Nanobody variants against an Aeromonas RelE/ParE family toxin

The target was a type II toxin-antitoxin system RelE/ParE family toxin from Aeromonas, possibly one domain of it: MNQYYNVQLTDTAINSLAICQNYKAKQLGGDFVAAKAAIAALATSAQNDLASRPLSFPLCMTAVEYGMDNVRERISKDGYRTLFTLDEGTNTVYITLVLHQKQNIVQALYTHCIIR

The starting nanobody, numbered sequentially along its chain, was: QVQLVESGGGSVQAGGSLRLSCAASGRTLSRYTMAWFRQAPGKERENVAVITALFDIIYYAESVKGRFTISRDNAKNTVYLQMNSLKPEDTAVYYCAATKSRTLIGLYPSDYDYWGQGTQVTVSS

The two are predicted to dock like this:
């Protein structure tokens, strides 16, 4: 592993992870401990992949349709999308949004002011 | 400003246990990502454990997984490192570090803004 990126969260990503945790807790009958652990595992797995191989993940085609060709996505095994951008000049990955694939991605992009 | 003071270091036989404490003053640690690092003679400072401000995500270096536990007590403004099943290779100066940075899991010394002065841990065979 010869190249290596710093992974950072934006405010929108932090807010979106909190939303993911709340929905997960409801699915688990209010088990907030298990929900927090699941979202922590998601975030840790995303950091590992994005720190080492961010360019192996495809562009988010929804963002491309709205004129943003610099947003990429990682989809977890259980259906969570992690949207991110890459700054090669600083070797930094910015996680911009995390949502489940059943959520409306276009509405989430507008709500968090990622598009427009 | 955040000031960090480590304590609990010392000498112990292999297989023994120690509990390190990191007390903070100046500001409440609840919104900080906290980490333990260690530096053995002739080696670079390396991450041991992290507990993030966001979601209490916990990370351990592979060499200490299953043996060390990081925790925080916000009421006492203190972070702990419980070290069990200690080995001679755990001998090092242990440092507590803190940051409000948005790094998801900060693994490098450059990710941290505040540092303690360190506490020596020596594990004899």
């Amino acid at each position: 592993m010869n190249q290596y990126y710093n992974v950072q969260l934006t405010d929108t990503a932090i807010n979106s992870l909190a939303i993911c945790q709340n929905y997960k807790a409801k699915q688990l009958g209010g088990d907030f401990v298990a929900a927090k652990a699941a979202i922590a595992a998601l975030a840790t797995s995303a950091q590992n992949d994005l720190a080492s191989r961010p360019l192996s993940f495809p562009l988010c085609m929804t963002a491309v349709e709205y004129g943003m060709d610099n947003v990429r996505e990682r989809i977890s095994k259980d259906g969570y999308r992690t949207l991110f951008t890459l700054d090669e000049g600083t070797n930094t990955v910015y996680i911009t949004l995390v949502l489940h694939q059943k959520q409306n991605i276009v509405q989430a992009l507008y709500t968090h002011c990622i598009i427009r | 400003q955040v000031q960090l003071v480590e304590s609990g270091g010392g000498s112990v036989q292999a297989g023994g246990s120690l509990r390190l404490s990191c007390a903070a003053s100046g500001r409440t640690l609840s919104r900080y990502t906290m980490a333990w690092f260690r530096q053995a003679p002739g080696k670079e400072r390396e991450n041991v454990a992290v507990i993030t401000a966001l979601f209490d995500i916990i990370y351990y270096a592979e060499s200490v997984k299953g043996r060390f536990t990081i925790s925080r007590d916000n009421a006492k403004n203190t972070v702990y490192l419980q070290m069990n099943s200690l080995k001679p290779e755990d001998t090092a100066v242990y440092y507590c570090a803190a940051t409000k940075s948005r790094t998801l899991i900060g693994l490098y010394p450059s990710d941290y803004d505040y540092w303690g002065q360190g506490t020596q841990v020596t594990v004899s065979s």

All structures and effects on binding came from a prediction model, and none was measured.

Computationally, the binder carrying Phe55Ser in CDR2 bound less favorably than the starting nanobody, which remained the baseline. Neither sequence had a reliable pose on the target, so contacts could not explain the difference. Chemically, the mutation replaced a large nonpolar ring with a small polar group.

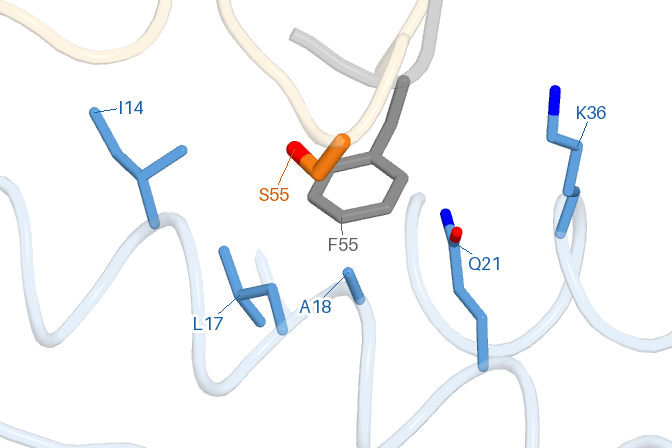
Phe55Ser near target Ile14, Leu17 and Gln21, with the old side chain in gray, the new one in orange and target residues in blue. The close-ups each come from a single predicted structure, whose polar contacts are dashed; a bond that most other predictions lack is treated as absent in the text.

The likely effect of Phe55Trp was stronger binding, and this variant became the baseline. The model now placed the binder with confidence. Trp55 lay against target Ile14, Leu17 and Ile39 and hydrogen-bonded to target Gln21. These helical residues offered a mostly hydrophobic surface with a polar edge, which plausibly suited a broad ring with a hydrogen-bond donor.

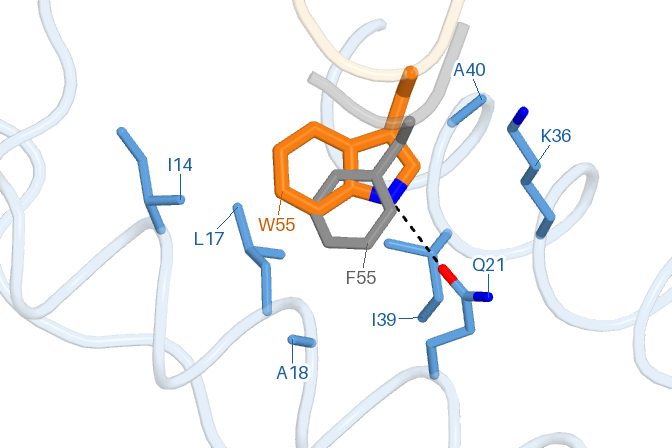
Phe55Trp with target Ile14, Leu17, Gln21 and Ile39.

In the model, Arg102Phe + Thr103Ser + Tyr108His + Asp111Thr, all in CDR3, made the binder less sticky toward the target, and the set was dropped. In the baseline, Arg102 formed a salt bridge with target Asp11 and a main-chain hydrogen bond with target Leu9. Thr103 hydrogen-bonded to target Asn6, Tyr108 rested on target Tyr4, and Asp111 only grazed target Asn6. The variant had no dependable pose. Phenylalanine could not keep the salt bridge, but any of the mutations may have contributed.

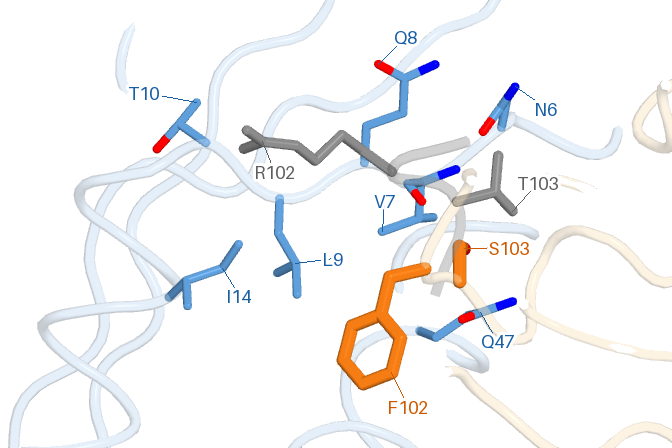
Arg102Phe + Thr103Ser overlaid on the baseline pose, with target Asn6, Leu9 and Ile14.

The binder carrying Leu104Tyr was computed to bind less favorably than the baseline and was not kept. Leu104, in CDR3, had paired its backbone with that of target Val7, a strand residue, while its side chain lay against Ala43 and Gln47 of a target helix. With tyrosine, the placement became uncertain. The space between strand and helix was probably a poor fit for a long, rigid ring.

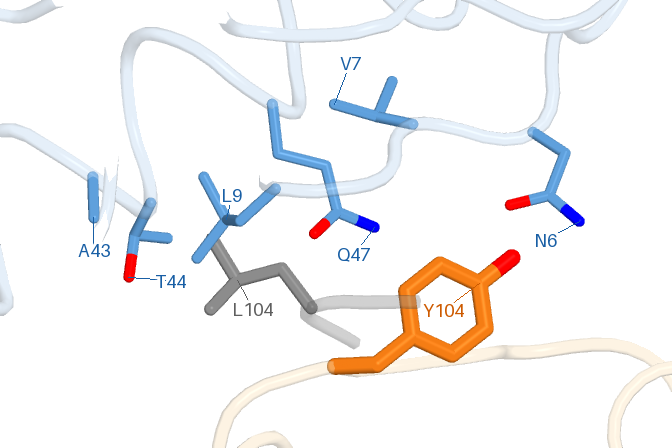
Leu104Tyr overlaid on the baseline pose, with target Val7, Ala43 and Gln47.

Tyr59His + Tyr108Arg was predicted to strengthen binding, and both mutations entered the baseline. In CDR2, Tyr59 had made no consistent contact, whereas His59 rested on target Met1. Arg108 gave up the tyrosine's packing on target Tyr4 and just brushed target Asn6. The binder's Ile105 also lost a backbone hydrogen bond to target Gln47. This exchange of contacts did not clearly explain the gain, and neither mutation could be credited alone.

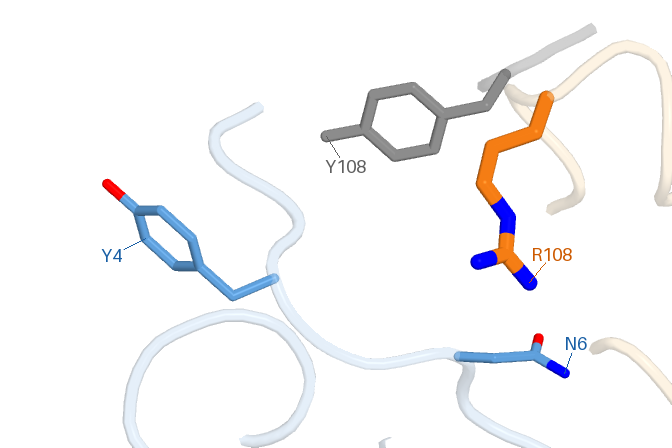
Tyr108Arg with target Tyr4 and Asn6.

Arg102Gln + Leu104Asp rendered the modelled binder much less sticky, and the baseline stood. Besides its salt bridge and backbone bond, Arg102 had been lying along target Leu9 and Ile14. Leu104 had been nestled among target Val7, Leu9, Ala43 and Gln47. No credible pose remained. The pair removed a charge that matched the target and put another into a largely nonpolar site, either of which could have been costly.

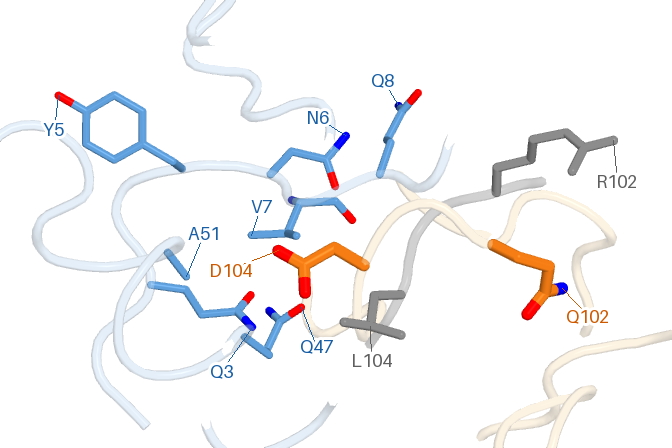
Arg102Gln + Leu104Asp overlaid on the baseline pose, with target Val7, Gln8 and Gln47.

Computationally, the binder carrying Arg102Met + Ile105Phe bound far less favorably than the baseline, and it was discarded. The model could not settle on a placement. Methionine could imitate the nonpolar stem of Arg102 but could not pair with target Asp11. Phenylalanine added bulk where Ile105, also in CDR3, had sat against target Gln47. The two effects could not be separated.

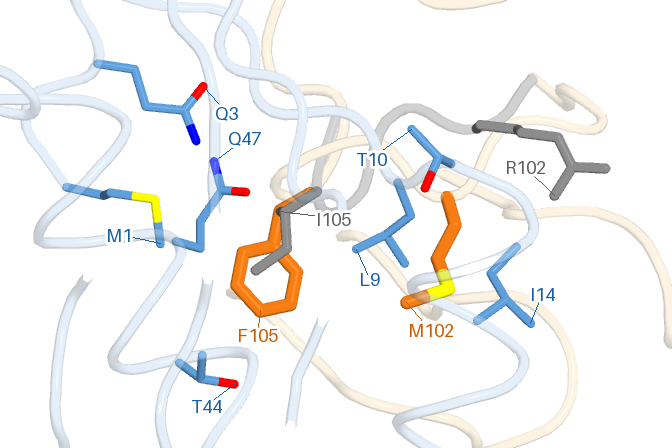
Arg102Met + Ile105Phe overlaid on the baseline pose, with target Leu9, Ile14 and Gln47.

The expected effect of Thr103Ile was weaker binding, so the baseline kept its threonine. Thr103 had hydrogen-bonded to target Asn6, while Ile103, which has no hydroxyl, only skimmed target Val7 and Gln8. The binder's Arg108 picked up a hydrogen bond to that asparagine, but Arg102 lost its packing on target Ile14. In this setting the gains apparently did not cover the losses.

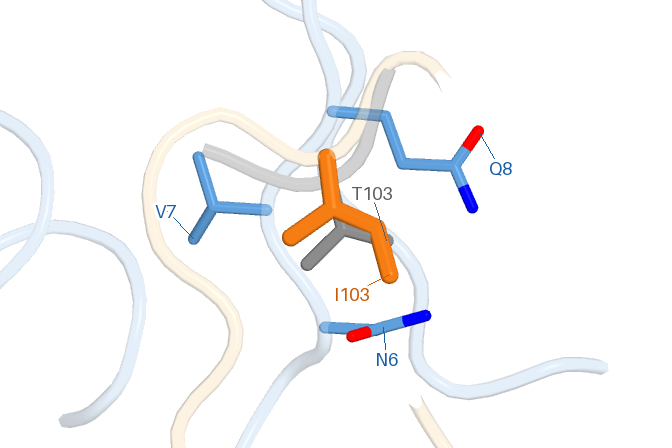
Thr103Ile with target Asn6, Val7 and Gln8.

In the model, Trp55Ile + Thr103Ile made the binder stickier, and the pair was carried forward. Trp55 had covered target Leu17, Ile39 and Ala40 and bonded to target Gln21, whereas Ile55 packed only on the leucine. Ile103 again traded the bond to target Asn6 for light contact with the strand. The binder's Asp56 lost a salt bridge with target Lys36, but Ile57 gained packing on target Ala43, Leu104 reached target Ala46, and His59 hydrogen-bonded to target Thr44. Because Thr103Ile alone had been unfavorable, the gain pointed to Ile55, by itself or together with Ile103. The smaller side chain may have let neighboring residues settle against the helix.

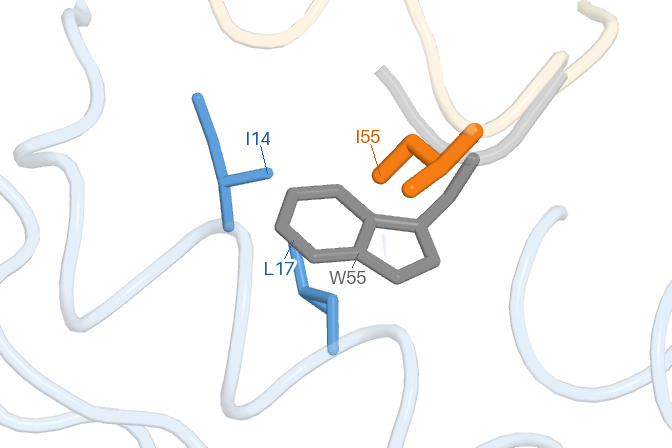
Trp55Ile with target Ile14 and Leu17, the previous binder overlaid on the new pose.

The binder carrying Thr33Ser + Leu54Tyr + Ile58Thr + Leu107Val was computed to bind more favorably and became the baseline. Position 33, in CDR1, had no stable contact before or after. In CDR2, Tyr54 lay on target Ile14 as the leucine had, and position 58 still grazed target Ala40. In CDR3, Val107 kept a faint contact with target Gln3 but lost those with target Gln47 and Asn48. Ile55 now also packed on target Ile14, while the His59 bond to target Thr44 and the Leu104 contact with target Ala46 disappeared. Better coverage of the target's Ile14 may have helped, but the contacts did not single out a cause.

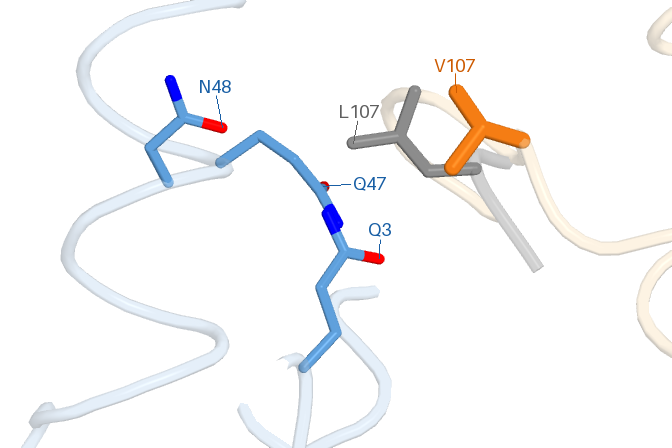
Leu107Val with target Gln3, Gln47 and Asn48.

Tyr54Met + Leu104Thr was predicted to weaken binding greatly and was rejected. The variant had no reliable pose. Methionine replaced the ring that had rested on target Ile14. Threonine, shorter and more polar than leucine, probably filled the site between target Val7, Leu9 and Ala43 poorly, although its share of the loss was unknown.

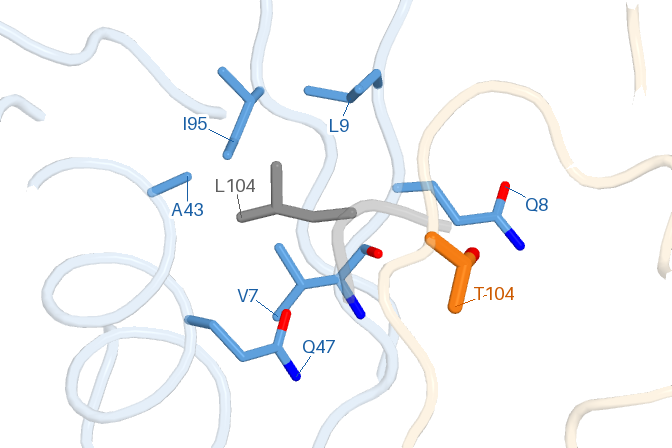
Leu104Thr overlaid on the baseline pose, with target Val7, Leu9, Ala43 and Gln47.

Ile55Phe + Thr99Ser + Ile103Thr + Ser110Glu left the modelled binder less sticky, and the baseline was unchanged. Phe55 kept the packing on target Ile14 and Leu17 and added target Ala18, but lacked the backbone hydrogen bond that Ile55 had made to target Gln21. Thr103 regained its bond to target Asn6 as Arg108 lost its own, and Ile105 came away from target Ala43. CDR3 positions 99 and 110 made no lasting contact in either form. The larger ring may have shifted the loops, but it was not tested alone here.

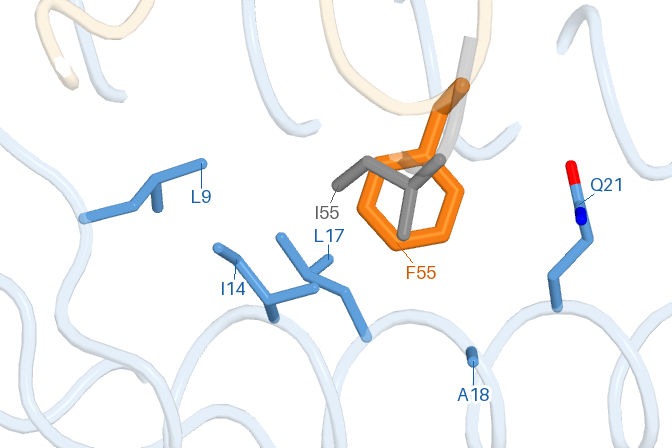
Ile55Phe with target Ile14, Leu17, Ala18 and Gln21.

Computationally, the binder carrying Ile55Val + Thr58Val + Leu104Met + Ile105Tyr bound far less favorably and was set aside. Its placement was uncertain. In the baseline, Ile105 lay against target Ala43, Thr44 and Gln47, with a backbone hydrogen bond to the glutamine, and a tyrosine may have been too large there. The set also shortened the side chain on target Ile14 and Leu17 and removed the branching at 104. Thr58 had had little contact to lose.

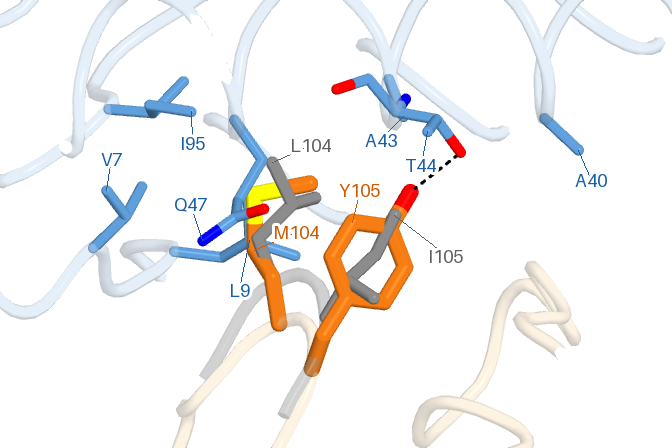
Leu104Met + Ile105Tyr with target Val7, Leu9, Ala43, Thr44 and Gln47.

The likely effect of Tyr54Leu + Ile55Phe + His59Tyr + Val107Ile was much weaker binding, and none of these mutations was kept. The model found no convincing pose. His59 and Val107 had only brushed target Thr44 and Gln3, respectively, whereas Tyr54 and Ile55 had both packed on target Ile14. Reshaping that CDR2 pair was therefore a plausible cause, though not an isolated one.

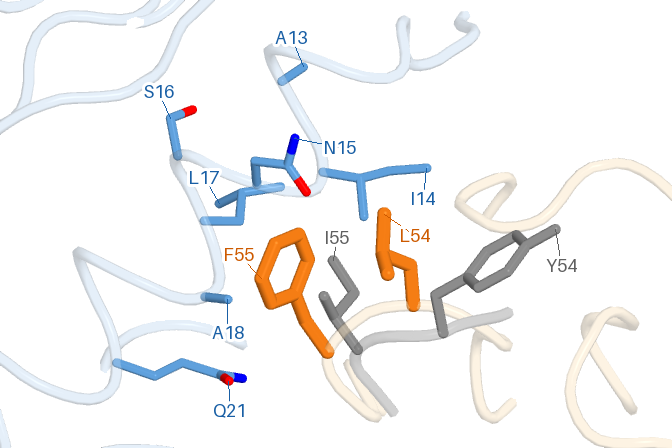
Tyr54Leu + Ile55Phe overlaid on the baseline pose, with target Ile14, Leu17 and Gln21.

In the model, Asp56Leu in CDR2 made the binder less sticky, so the aspartate stayed. Asp56 had been in slight contact with target Lys36, and Leu56 only grazed that lysine and target Gln21. Leu104 gained packing on target Ala46 and Arg108 on target Tyr4, but Ile55 lost target Ile14. That loss may have mattered, as may the removal of a negative charge near the lysine.

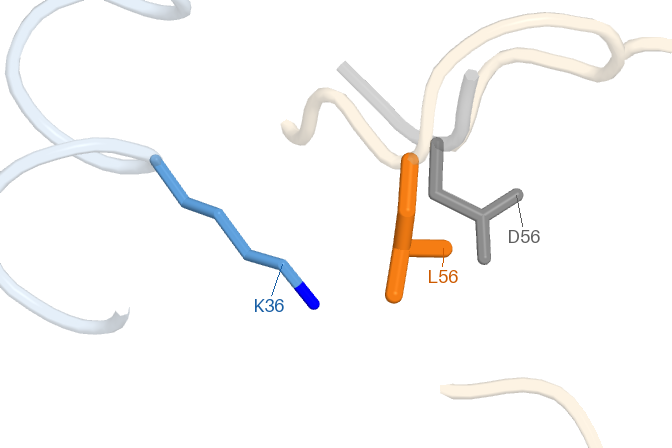
Asp56Leu with target Lys36.

The binder carrying Ile57Phe + His59Tyr + Arg102Tyr + Leu104Gln was computed to bind far less favorably and was dropped. No trustworthy pose emerged. Ile57 had fitted against target Ala40 and Ala43, where a ring might have been crowded, while His59 had been marginal. Tyrosine at 102 could not form the salt bridge with target Asp11, and glutamine brought a polar amide into the nonpolar site of Leu104. Any of these could have contributed.

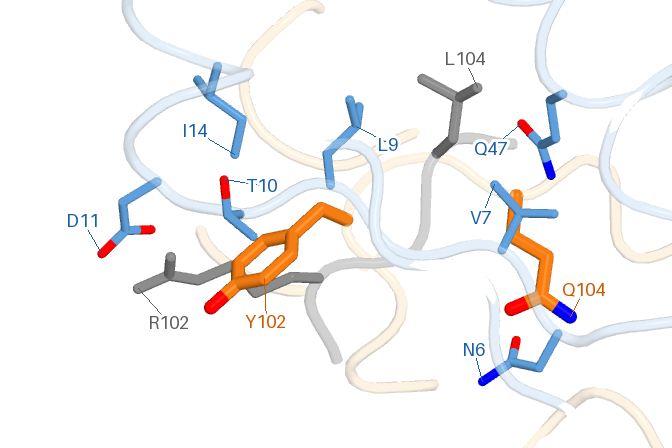
Arg102Tyr + Leu104Gln with target Val7, Leu9, Asp11 and Ile14.

Leu104Asp alone was predicted to weaken binding greatly, and the baseline was retained. The leucine had packed on target Val7, Leu9, Ala43 and Gln47, and with aspartate the model no longer placed the binder confidently. Aspartate is close to leucine in shape, so the probable cost was that of burying a charge among mostly nonpolar groups.

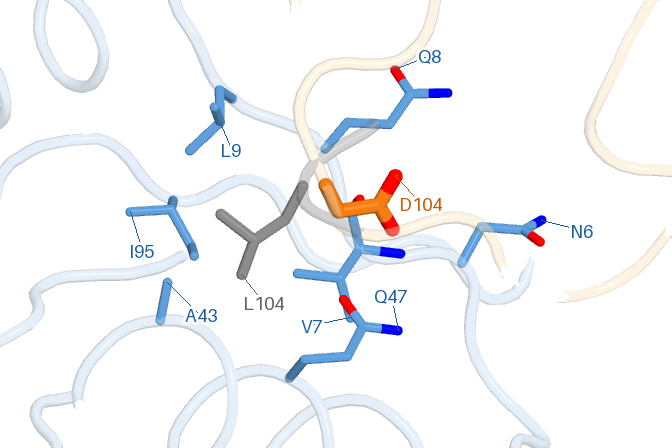
Leu104Asp overlaid on the baseline pose, with target Val7, Leu9, Ala43 and Gln47.

The best design overall carried Thr33Ser + Leu54Tyr + Phe55Ile + Ile58Thr + Tyr59His + Thr103Ile + Leu107Val + Tyr108Arg. It had a confidently modelled interface and was predicted to bind far better than the starting nanobody.

Its sequence was: QVQLVESGGGSVQAGGSLRLSCAASGRTLSRYSMAWFRQAPGKERENVAVITAYIDITHYAESVKGRFTISRDNAKNTVYLQMNSLKPEDTAVYYCAATKSRILIGVRPSDYDYWGQGTQVTVSS

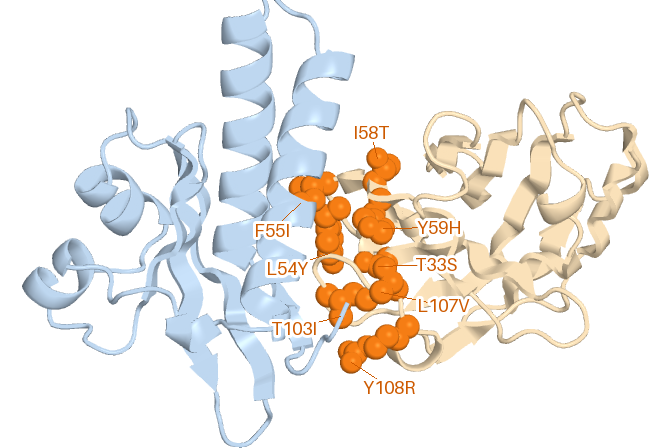
The whole final complex, with the target in pale blue, the binder in pale orange and side chains that differ from the start as orange spheres.

The predictions favored a binder whose CDR3 ran along the target's strand, with backbone hydrogen bonds from Arg102 to target Leu9 and from Leu104 to target Val7. The clearest preference was for leucine at 104, between strand and helix. Tyrosine and aspartate were each unfavorable alone, and no combination that replaced the leucine improved on its baseline. Position 102 appeared to need a long, positive side chain that could reach target Asp11 and lie on target Ile14, although it was only changed alongside other positions. Ile105 covered target Ala43, Thr44 and Gln47, and Arg108 supplied a hydrogen bond to target Asn6.

In CDR2, the predictions favored nonpolar cover for the target's helices: Tyr54 on target Ile14, Ile55 on target Ile14 and Leu17 with its backbone bonded to target Gln21, and Ile57 on target Ala40 and Ala43. Aspartate was preferred to leucine at 56, near target Lys36. The changes to avoid were charge, polarity or a ring at 104 and, on the weaker evidence of combined mutations, loss of Arg102 or aromatic bulk at 57 and 105.